# A two-helix minibinder against an archaeal DUF47 family protein

The site on this DUF47 family protein, from a Candidatus Bathyarchaeota archaeon, is a long helical surface where leucines and isoleucines lie among lysines and acidic residues. A binder has to cover the nonpolar patches while leaving the neighbouring charges either paired or in water. All structures and binding outcomes here are predicted from models of the complex, not measured.

Target sequence: MMQQAQKFMIDITNFLPQDNLIEKYESYIDNRISHLNSLLVGTEEYLKTLIRKGEASRVPQVLESQMKEIKQYVAETYLKIGNIKEYMDYLEYKERDTIIPLVDKTLSKWDEAISKLDENLAKLSSMF

Starting binder, 63 residues: MSKIKKFLRKENIRIEIAEKLFEIVDIIIKILKTKDKEEQEKYLEEFQEGIKKKKKVIEKLDE

Predicted structure:
Amino acid sequence: MMQQAQKFMIDITNFLPQDNLIEKYESYIDNRISHLNSLLVGTEEYLKTLIRKGEASRVPQVLESQMKEIKQYVAETYLKIGNIKEYMDYLEYKERDTIIPLVDKTLSKWDEAISKLDENLAKLSSMF
Amino acid sequence: MSKIKKFLRKENIRIEIAEKLFEIVDIIIKILKTKDKEEQEKYLEEFQEGIKKKKKVIEKLDE
């Protein structure tokens, strides 16, 4: 337990001074948002193809698979952003009292999405 | 200070983008509830329109 906590701290301290920590956070979340958008575009195109080919009966299974992938992606992002926020707070990062409330708001939105995805996946399971 | 103001502006945009993305995910349930092919196509158009509207919000990050 102590070694894993120290390793996690060492991994985060590889972020350079305060400016680089903010830049690392921004690069990370922008990349995650971009990839999530690609997953949604791909899902839409695939569903259109299934319906055009007369394979609409496959739509529920495809959506379940896509929602599981999206949920895993959102949950991973939520955890990573949470870890970066805790590191900012632990180091008493300059200006953290201004930064952390907005990062918390971002985390809240991703957490709401996880809850919604769980609800949707439960509905899909009841359909089968 | 100027760097922090830029971060605050961009983070608020990121929150708006997340809201838009997750609204698009909610359309999935509408597609699953319908058995009519015409209604399925209607909700897929709504899905596509959501993706287009969200693209405009993402572009604000580069301003």

The binder's first helix runs along the site and supplies most of the contacts. A loop leads to the second helix, which meets the target around V41, E44 and K48. Each variant is built on the current lead, initially the starting design, and compared with it.

## R14→L/I15→Y

This pair of replacements in the first helix is predicted to weaken binding sharply. In the lead, the binder's R14 forms salt bridges with target E26 and D30 and lies against I29 and I33, while the binder's I15 rests on target K105, T106 and K109. The variant has no reliable placement. Leucine cannot pair with the acids, and tyrosine may be too bulky for its site, but the two effects cannot be separated.

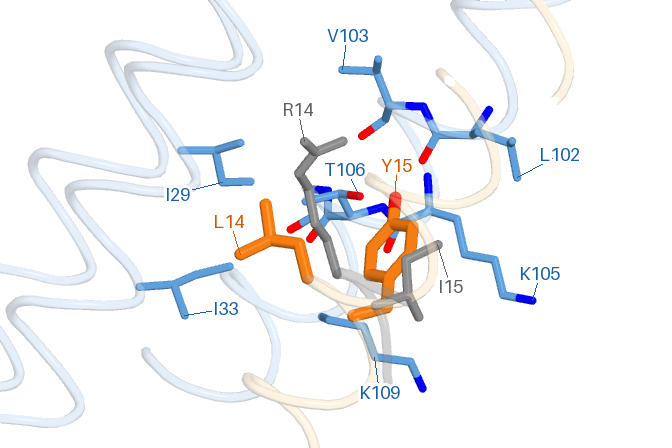
R14→L/I15→Y laid onto the earlier design's pose near target I29, I33, K105, T106 and K109, with old side chains gray, new ones orange and target residues blue. These views use one predicted model apiece and draw its polar contacts as dashes; some don't hold up in repeat predictions, and the text doesn't count them.

## Q40→F

The modelled interface deteriorates severely with Q40→F. The original glutamine, early in the binder's second helix, only grazes target I51 and A56. With phenylalanine there, the binder cannot be positioned with confidence. A large nonpolar ring may fit poorly at this edge, though such slight contacts do not explain so large a loss.

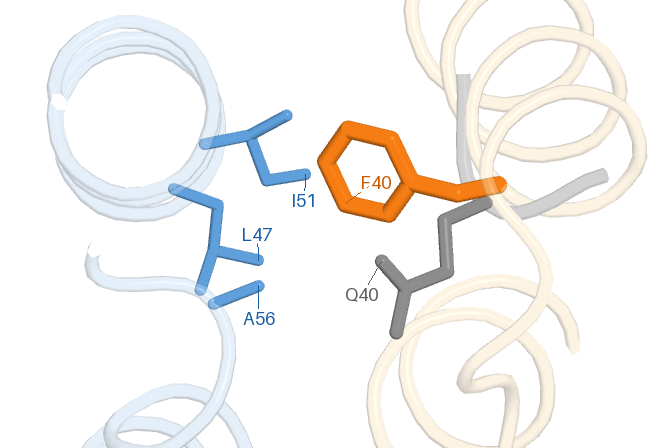
Q40→F laid onto the earlier design's pose, beside target L47, I51 and A56.

## Q40→K

Q40→K is predicted to strengthen binding, and this variant becomes the current lead. The lysine makes no lasting contact with the target. Elsewhere, the binder's F47 gains packing against target L47, while its K33 comes near the like charge of target K123. Lysine suits an exposed helical position, but the contacts offer no clear reason for the gain.

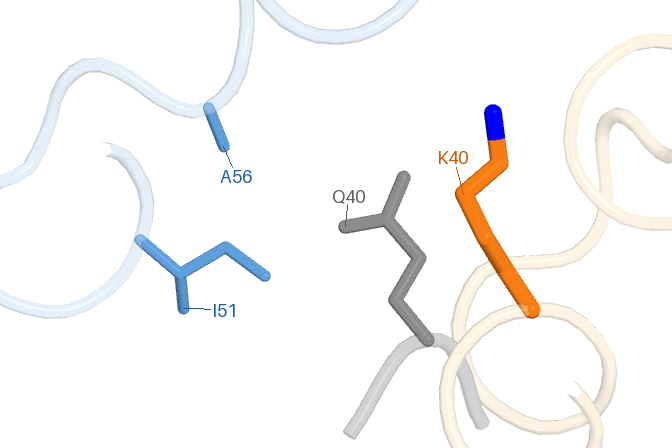
Q40→K with target I51 and A56.

## F22→I

For F22→I, midway along the first helix, the predicted effect is positive, and it is carried forward alongside K40. The phenylalanine reaches toward target L36, V74, W110 and A113. Isoleucine keeps A113 and otherwise lies against target K109, E112 and K116, whose side chains offer nonpolar stems.

The binder also gains a backbone hydrogen bond between its V25 and target N120, and its K40 meets target I51, while contacts with target I33, L63 and M67 are lost. The smaller side chain may let the helix settle differently along the site.

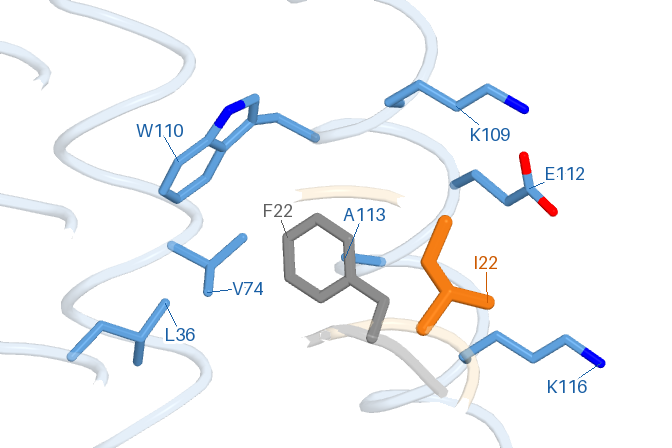
F22→I among target L36, V74, K109, W110, E112, A113 and K116.

## L21→R/L32→P

Together, L21→R and L32→P are predicted to weaken binding greatly, and the binder takes a different pose. Its L21 covers target L36 and A113, whereas the arginine lies on target V41 and pairs with E44. Near the end of the first helix, L32 sits against target P60, L63 and L124, but proline only brushes target A56 and F128. A charge at a nonpolar position and a helix-breaking residue are both plausible causes.

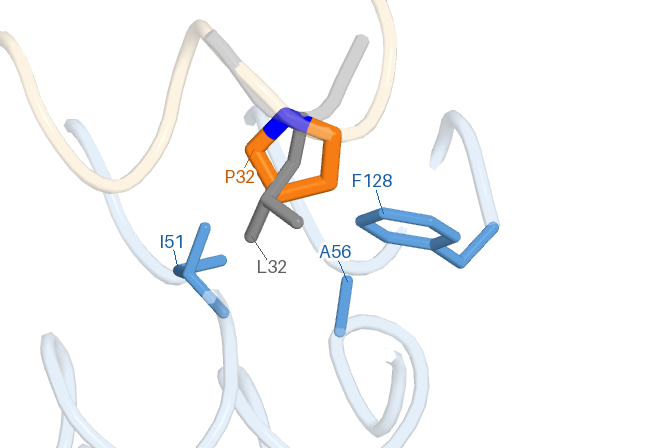
L32→P, with the old binder laid onto the new pose, near target I51, A56 and F128.

## F7→W/Q48→E

With F7→W/Q48→E, the predicted effect is strongly negative. The binder's F7 nests among target I22, Y25, E26 and I99. In a shifted pose, tryptophan keeps I22 but otherwise meets target F15, T77, I81 and I84, and the binder's E11 loses its hydrogen bond to target Y25.

On the second helix, E48 touches target E44 as the glutamine does, and gains a salt bridge to target K48 at the price of placing acid beside acid. Either an oversized ring or that repulsion could be responsible.

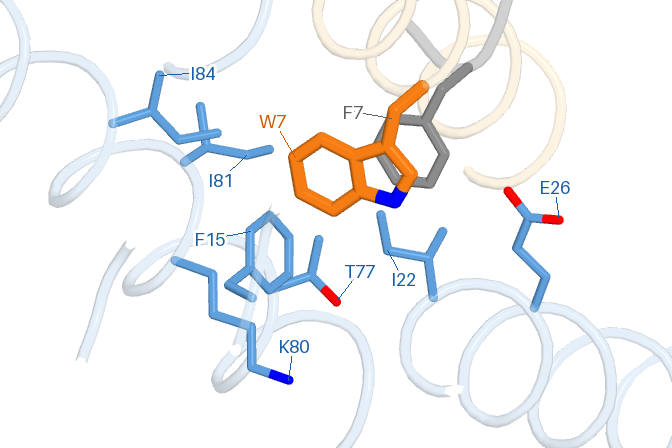
F7→W, with the old binder laid onto the new pose, among target F15, I22, E26, T77, I81 and I84.

## F7→E

F7→E alone makes the modelled interface deteriorate drastically. The ring's packing against target I22, Y25, E26 and I99 gives way to a complex with no dependable pose. Glutamate probably suits this pocket poorly because it brings a negative charge into largely nonpolar surroundings, next to target E26.

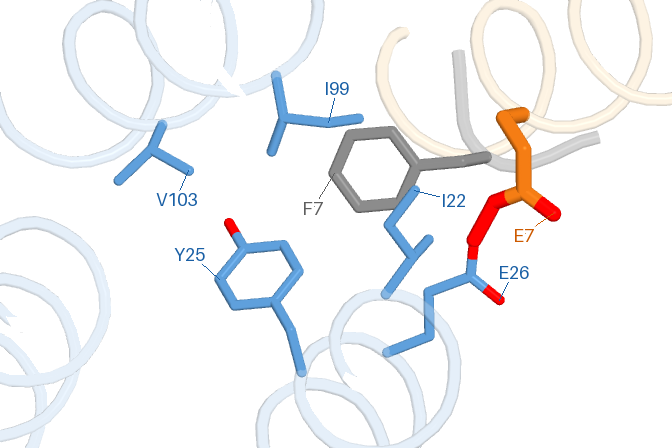
F7→E with target I22, Y25, E26, I99 and V103.

## A18→W/V25→Q

A large negative effect is predicted for A18→W/V25→Q, both in the first helix. Alanine touches only target K109, while tryptophan also reaches target I33, L36 and W110. Glutamine retains the valine's contacts with target K116 and L117 but lacks its backbone hydrogen bond to N120.

The binder's I15 loses target T106, and its L21 and I22 lose target A113. The ring may prop the helix away from the surface, or the polar amide may sit badly against the target's leucine. Either way, extra contacts at one position do not ensure a better fit.

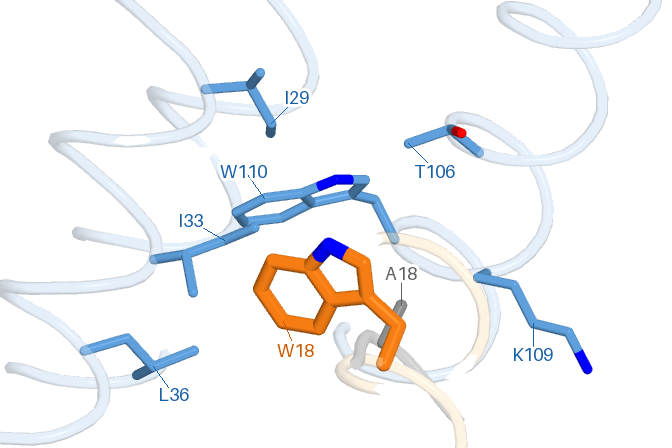
A18→W among target I29, I33, L36, T106, K109 and W110.

## I29→V

The modelled interface is essentially unchanged by I29→V, so the lead keeps isoleucine. That residue, late in the first helix, lies against target N120 and K123. The shorter valine reaches only N120, and the binder's F47 picks up target L40. The lost packing on the lysine seems to matter little.

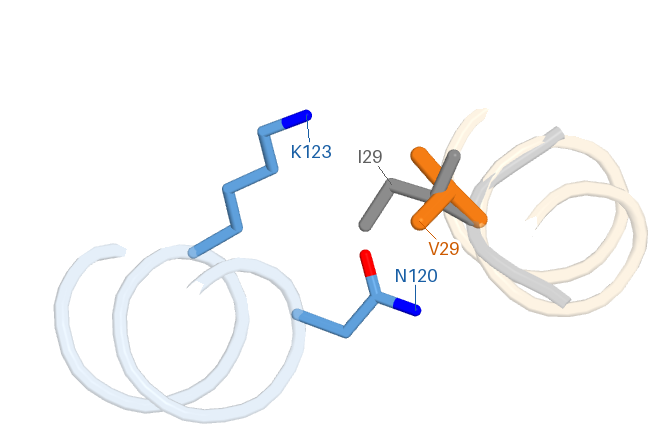
I29→V beside target N120 and K123.

## L8→T

L8→T has a neutral predicted effect and is not adopted. The binder's leucine covers target T98 and L102, and threonine holds on to L102 alone. Nearby, the binder's I4 takes up T98 and its F7 reaches L102, which may compensate for the smaller, more polar side chain.

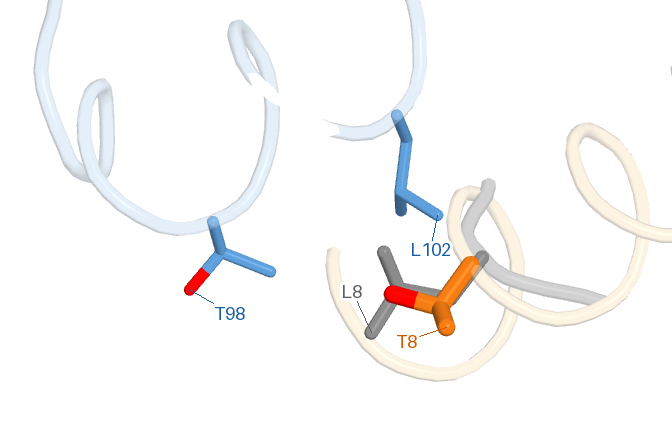
L8→T beside target T98 and L102.

## F47→V

Replacing the binder's F47 with valine is predicted to weaken binding. From the second helix, the ring spans target T43 and E44, while valine touches only E44. The binder's L21, I22 and I51 also lose contacts, although R14 and L21 gain others. Valine is probably too short to fill this space, and it favors a helix less.

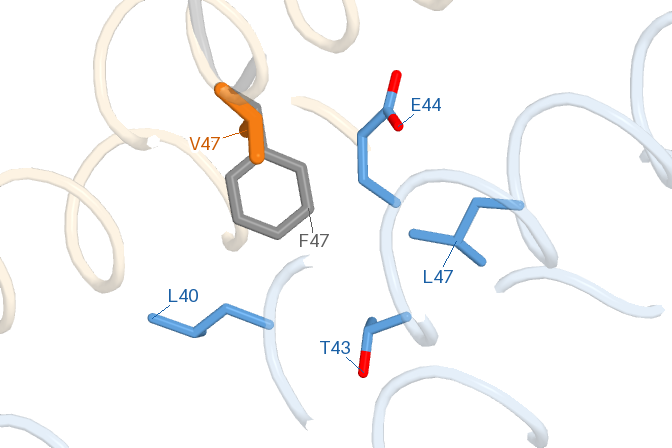
F47→V near target L40, T43, E44 and L47.

## F7→L

The predicted effect of F7→L is negative and large. Leucine keeps the position hydrophobic, yet the variant finds no well-defined pose to replace the one with F7 against target I22, Y25, E26 and I99. Taken with the glutamate result, this suggests that the pocket needs the size and flat shape of the phenyl ring as well as its nonpolar character.

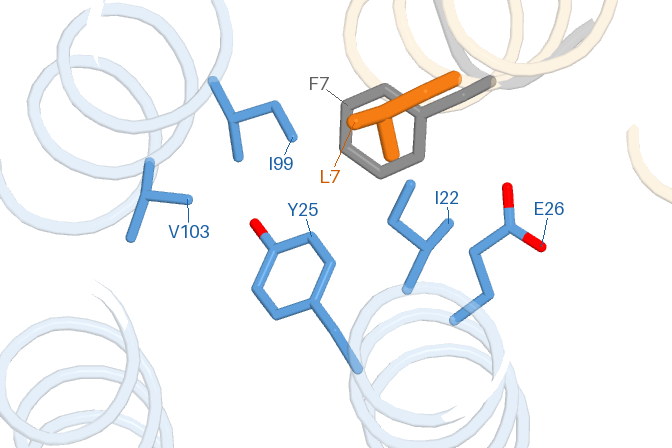
F7→L with target I22, Y25, E26, I99 and V103.

## I29→L/I31→N

Under I29→L/I31→N, the modelled interface deteriorates heavily. In the lead, the binder's I29 rests on target N120 and K123, and its I31 just reaches target V59. No trustworthy arrangement emerges for the variant. Since valine is tolerated at position 29, suspicion falls more on the polar asparagine, which could unsettle the end of the helix, but neither replacement is tested alone.

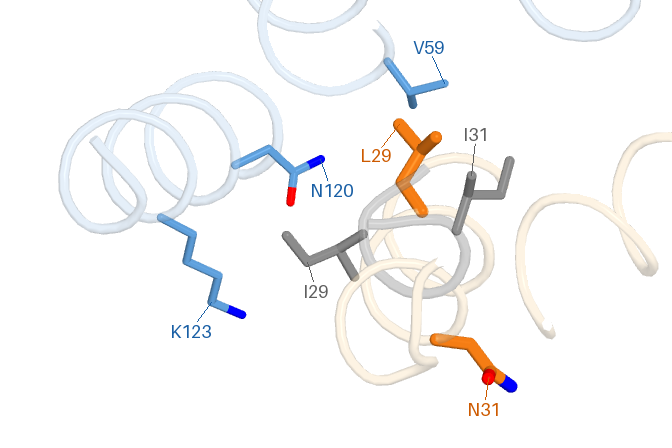
I29→L/I31→N laid onto the earlier design's pose, near target V59, N120 and K123.

## L44→N

L44→N is predicted to weaken binding substantially. The binder's L44 lies across target L47, K48 and I51, whereas asparagine makes only glancing contact with target E44. The binder's K54 gains a hydrogen bond to target N37, but its L21, I22 and V25 each lose packing. The leucine thus appears to anchor the second helix on a nonpolar patch that a short amide cannot cover.

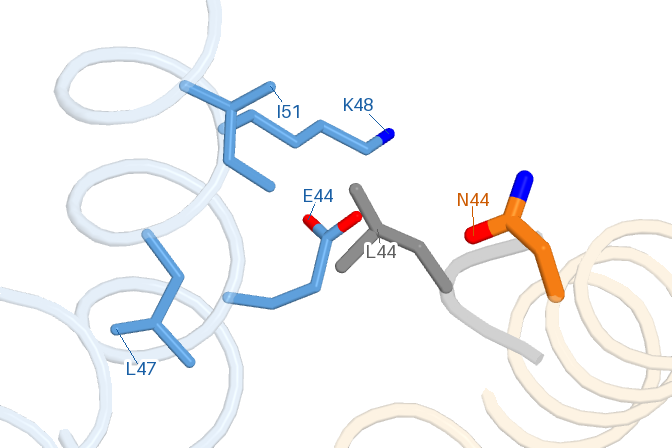
L44→N among target E44, L47, K48 and I51.

## N12→G/I51→V

This combination has a negative predicted effect. The binder's N12 skims target L102, and glycine makes no consistent contact. On the second helix, the binder's I51 sits on target L40, V41 and E44, all of which valine scarcely reaches. The binder's I22 also loses target K109 and K116. Thinner packing at position 51 or a helix loosened by glycine could each contribute.

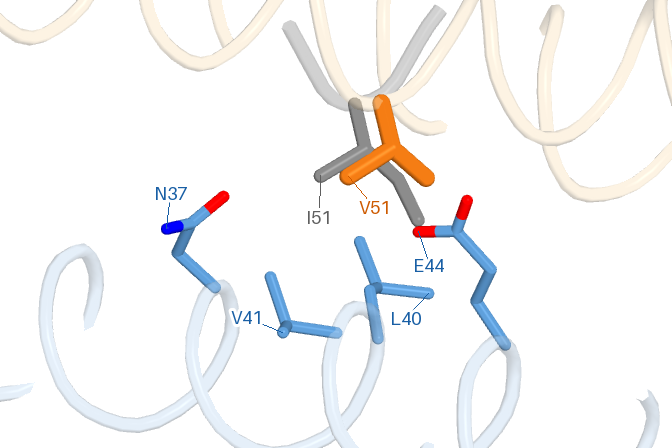
I51→V near target N37, L40, V41 and E44.

## I4→K/L8→I

I4→K/L8→I leaves predicted binding about where it is, and the lead stands. Near the binder's N terminus, I4 touches target E95 and I99. Lysine keeps E95 and trades I99 for packing and a hydrogen bond with target T98. Isoleucine at position 8 covers target T98 and L102 just as leucine does. This end of the helix seems to accept some variety, although opposing effects could be cancelling.

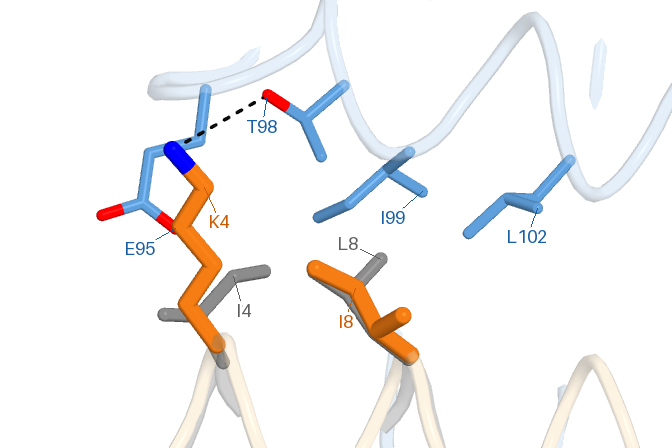
I4→K/L8→I with target E95, T98, I99 and L102.

## L8→I/V25→I

The modelled interface improves with L8→I/V25→I, and both replacements join the current lead. Position 8 again keeps target T98 and L102. At position 25, isoleucine preserves the valine's packing on target K116 and L117 and the backbone hydrogen bond to N120, and extends to target A113. Its extra carbon plausibly fills a small gap. That makes V25→I the likelier source of the gain, though it is not tested on its own.

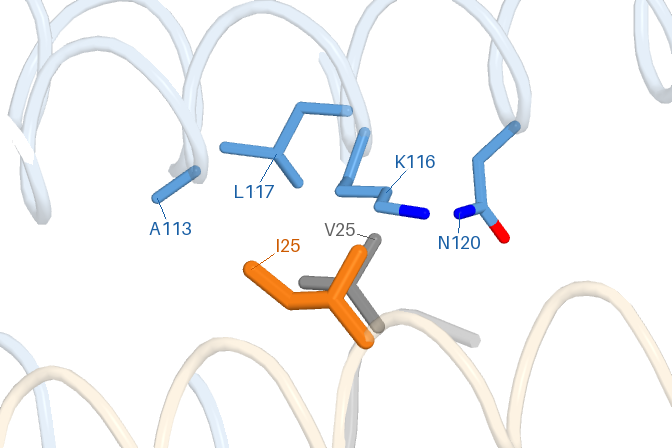
V25→I among target A113, K116, L117 and N120.

## I29→E

No appreciable change in binding is predicted for I29→E, and isoleucine stays. In the current lead it lies against target E119, N120 and K123, with a backbone hydrogen bond to N120. Glutamate keeps the packing on N120 and forms a salt bridge with K123, giving up the rest. At this polar edge, a charge pair appears to be worth about as much as the contacts it displaces.

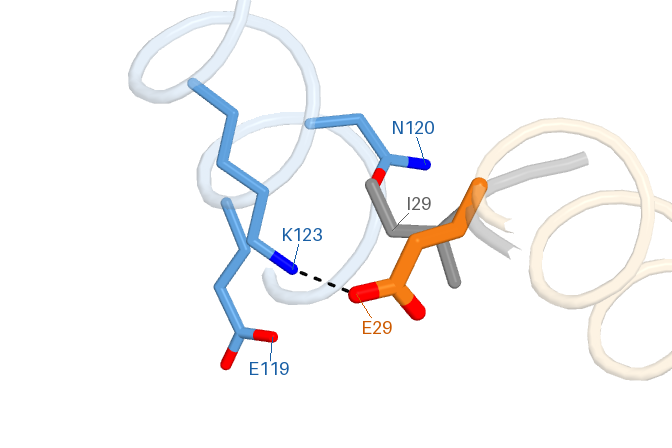
I29→E beside target E119, N120 and K123.

## K35→M

K35→M is predicted to weaken binding severely. The lysine sits in the loop between the binder's helices and has no persistent target contact, yet the methionine variant cannot be placed with any certainty. The contacts do not account for this. Removing the charge might alter the loop and the way the helices sit together.

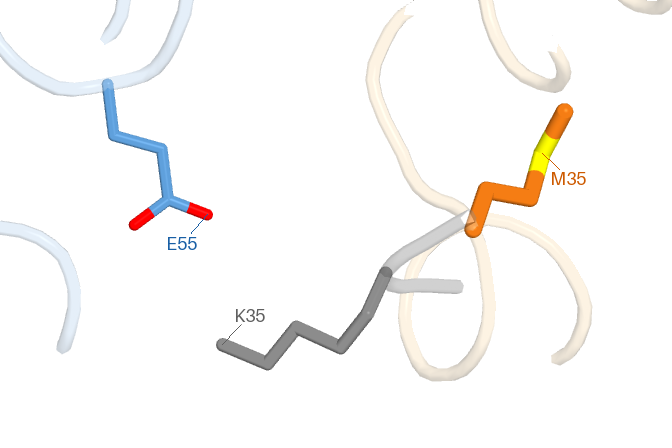
K35→M laid onto the earlier design's pose, near target E55.

## The final design

The best design overall carries L8→I/F22→I/V25→I/Q40→K. It is predicted to bind much more strongly than the starting design, and its interface is modelled with confidence.

Final sequence: MSKIKKFIRKENIRIEIAEKLIEIIDIIIKILKTKDKEEKEKYLEEFQEGIKKKKKVIEKLDE

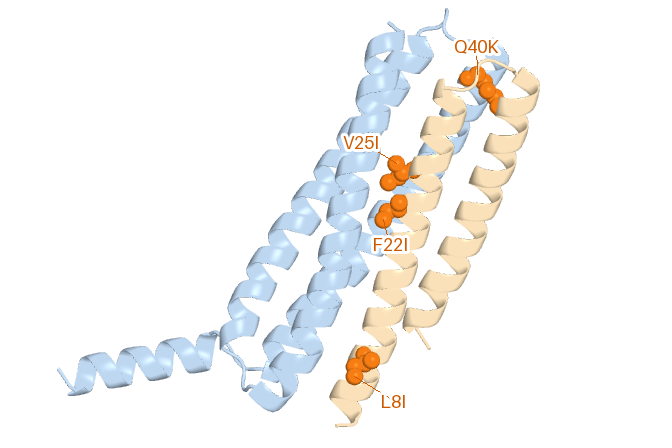
The whole final complex, with the target pale blue, the binder pale orange and the side chains that differ from the start as orange spheres.

## What this target wants from a binder

The predictions favor a long helix with closely fitted nonpolar side chains. At binder position 7 they favor phenylalanine, against target I22, Y25 and I99. Isoleucine is preferred to phenylalanine at 22, and probably to valine at 25, along the target stretch from K109 to L117. On the second helix, L44 and F47 supply bulk around target E44, L47, K48 and I51. The binder's L21, L32 and I51 also make nonpolar contacts, but are only tested in pairs of replacements.

Polar contacts accompany this packing in the final model. The binder's E11 hydrogen bonds to target Y25 and T106, its R14 pairs with target E26 and D30, and its E19 and D26 pair with target K109 and K116. Binder positions 8 and 29, and perhaps 4, leave room for variation.

The predictions argue against glutamate or leucine at binder position 7, a short polar residue at 44 and a small one at 47. Less certainly, they disfavor tryptophan at 7 or 18, proline at 32 and loss of the arginine at 14. They also favor lysine over the nonpolar residues tried at 35 and 40, even though these positions have little or no contact with the target.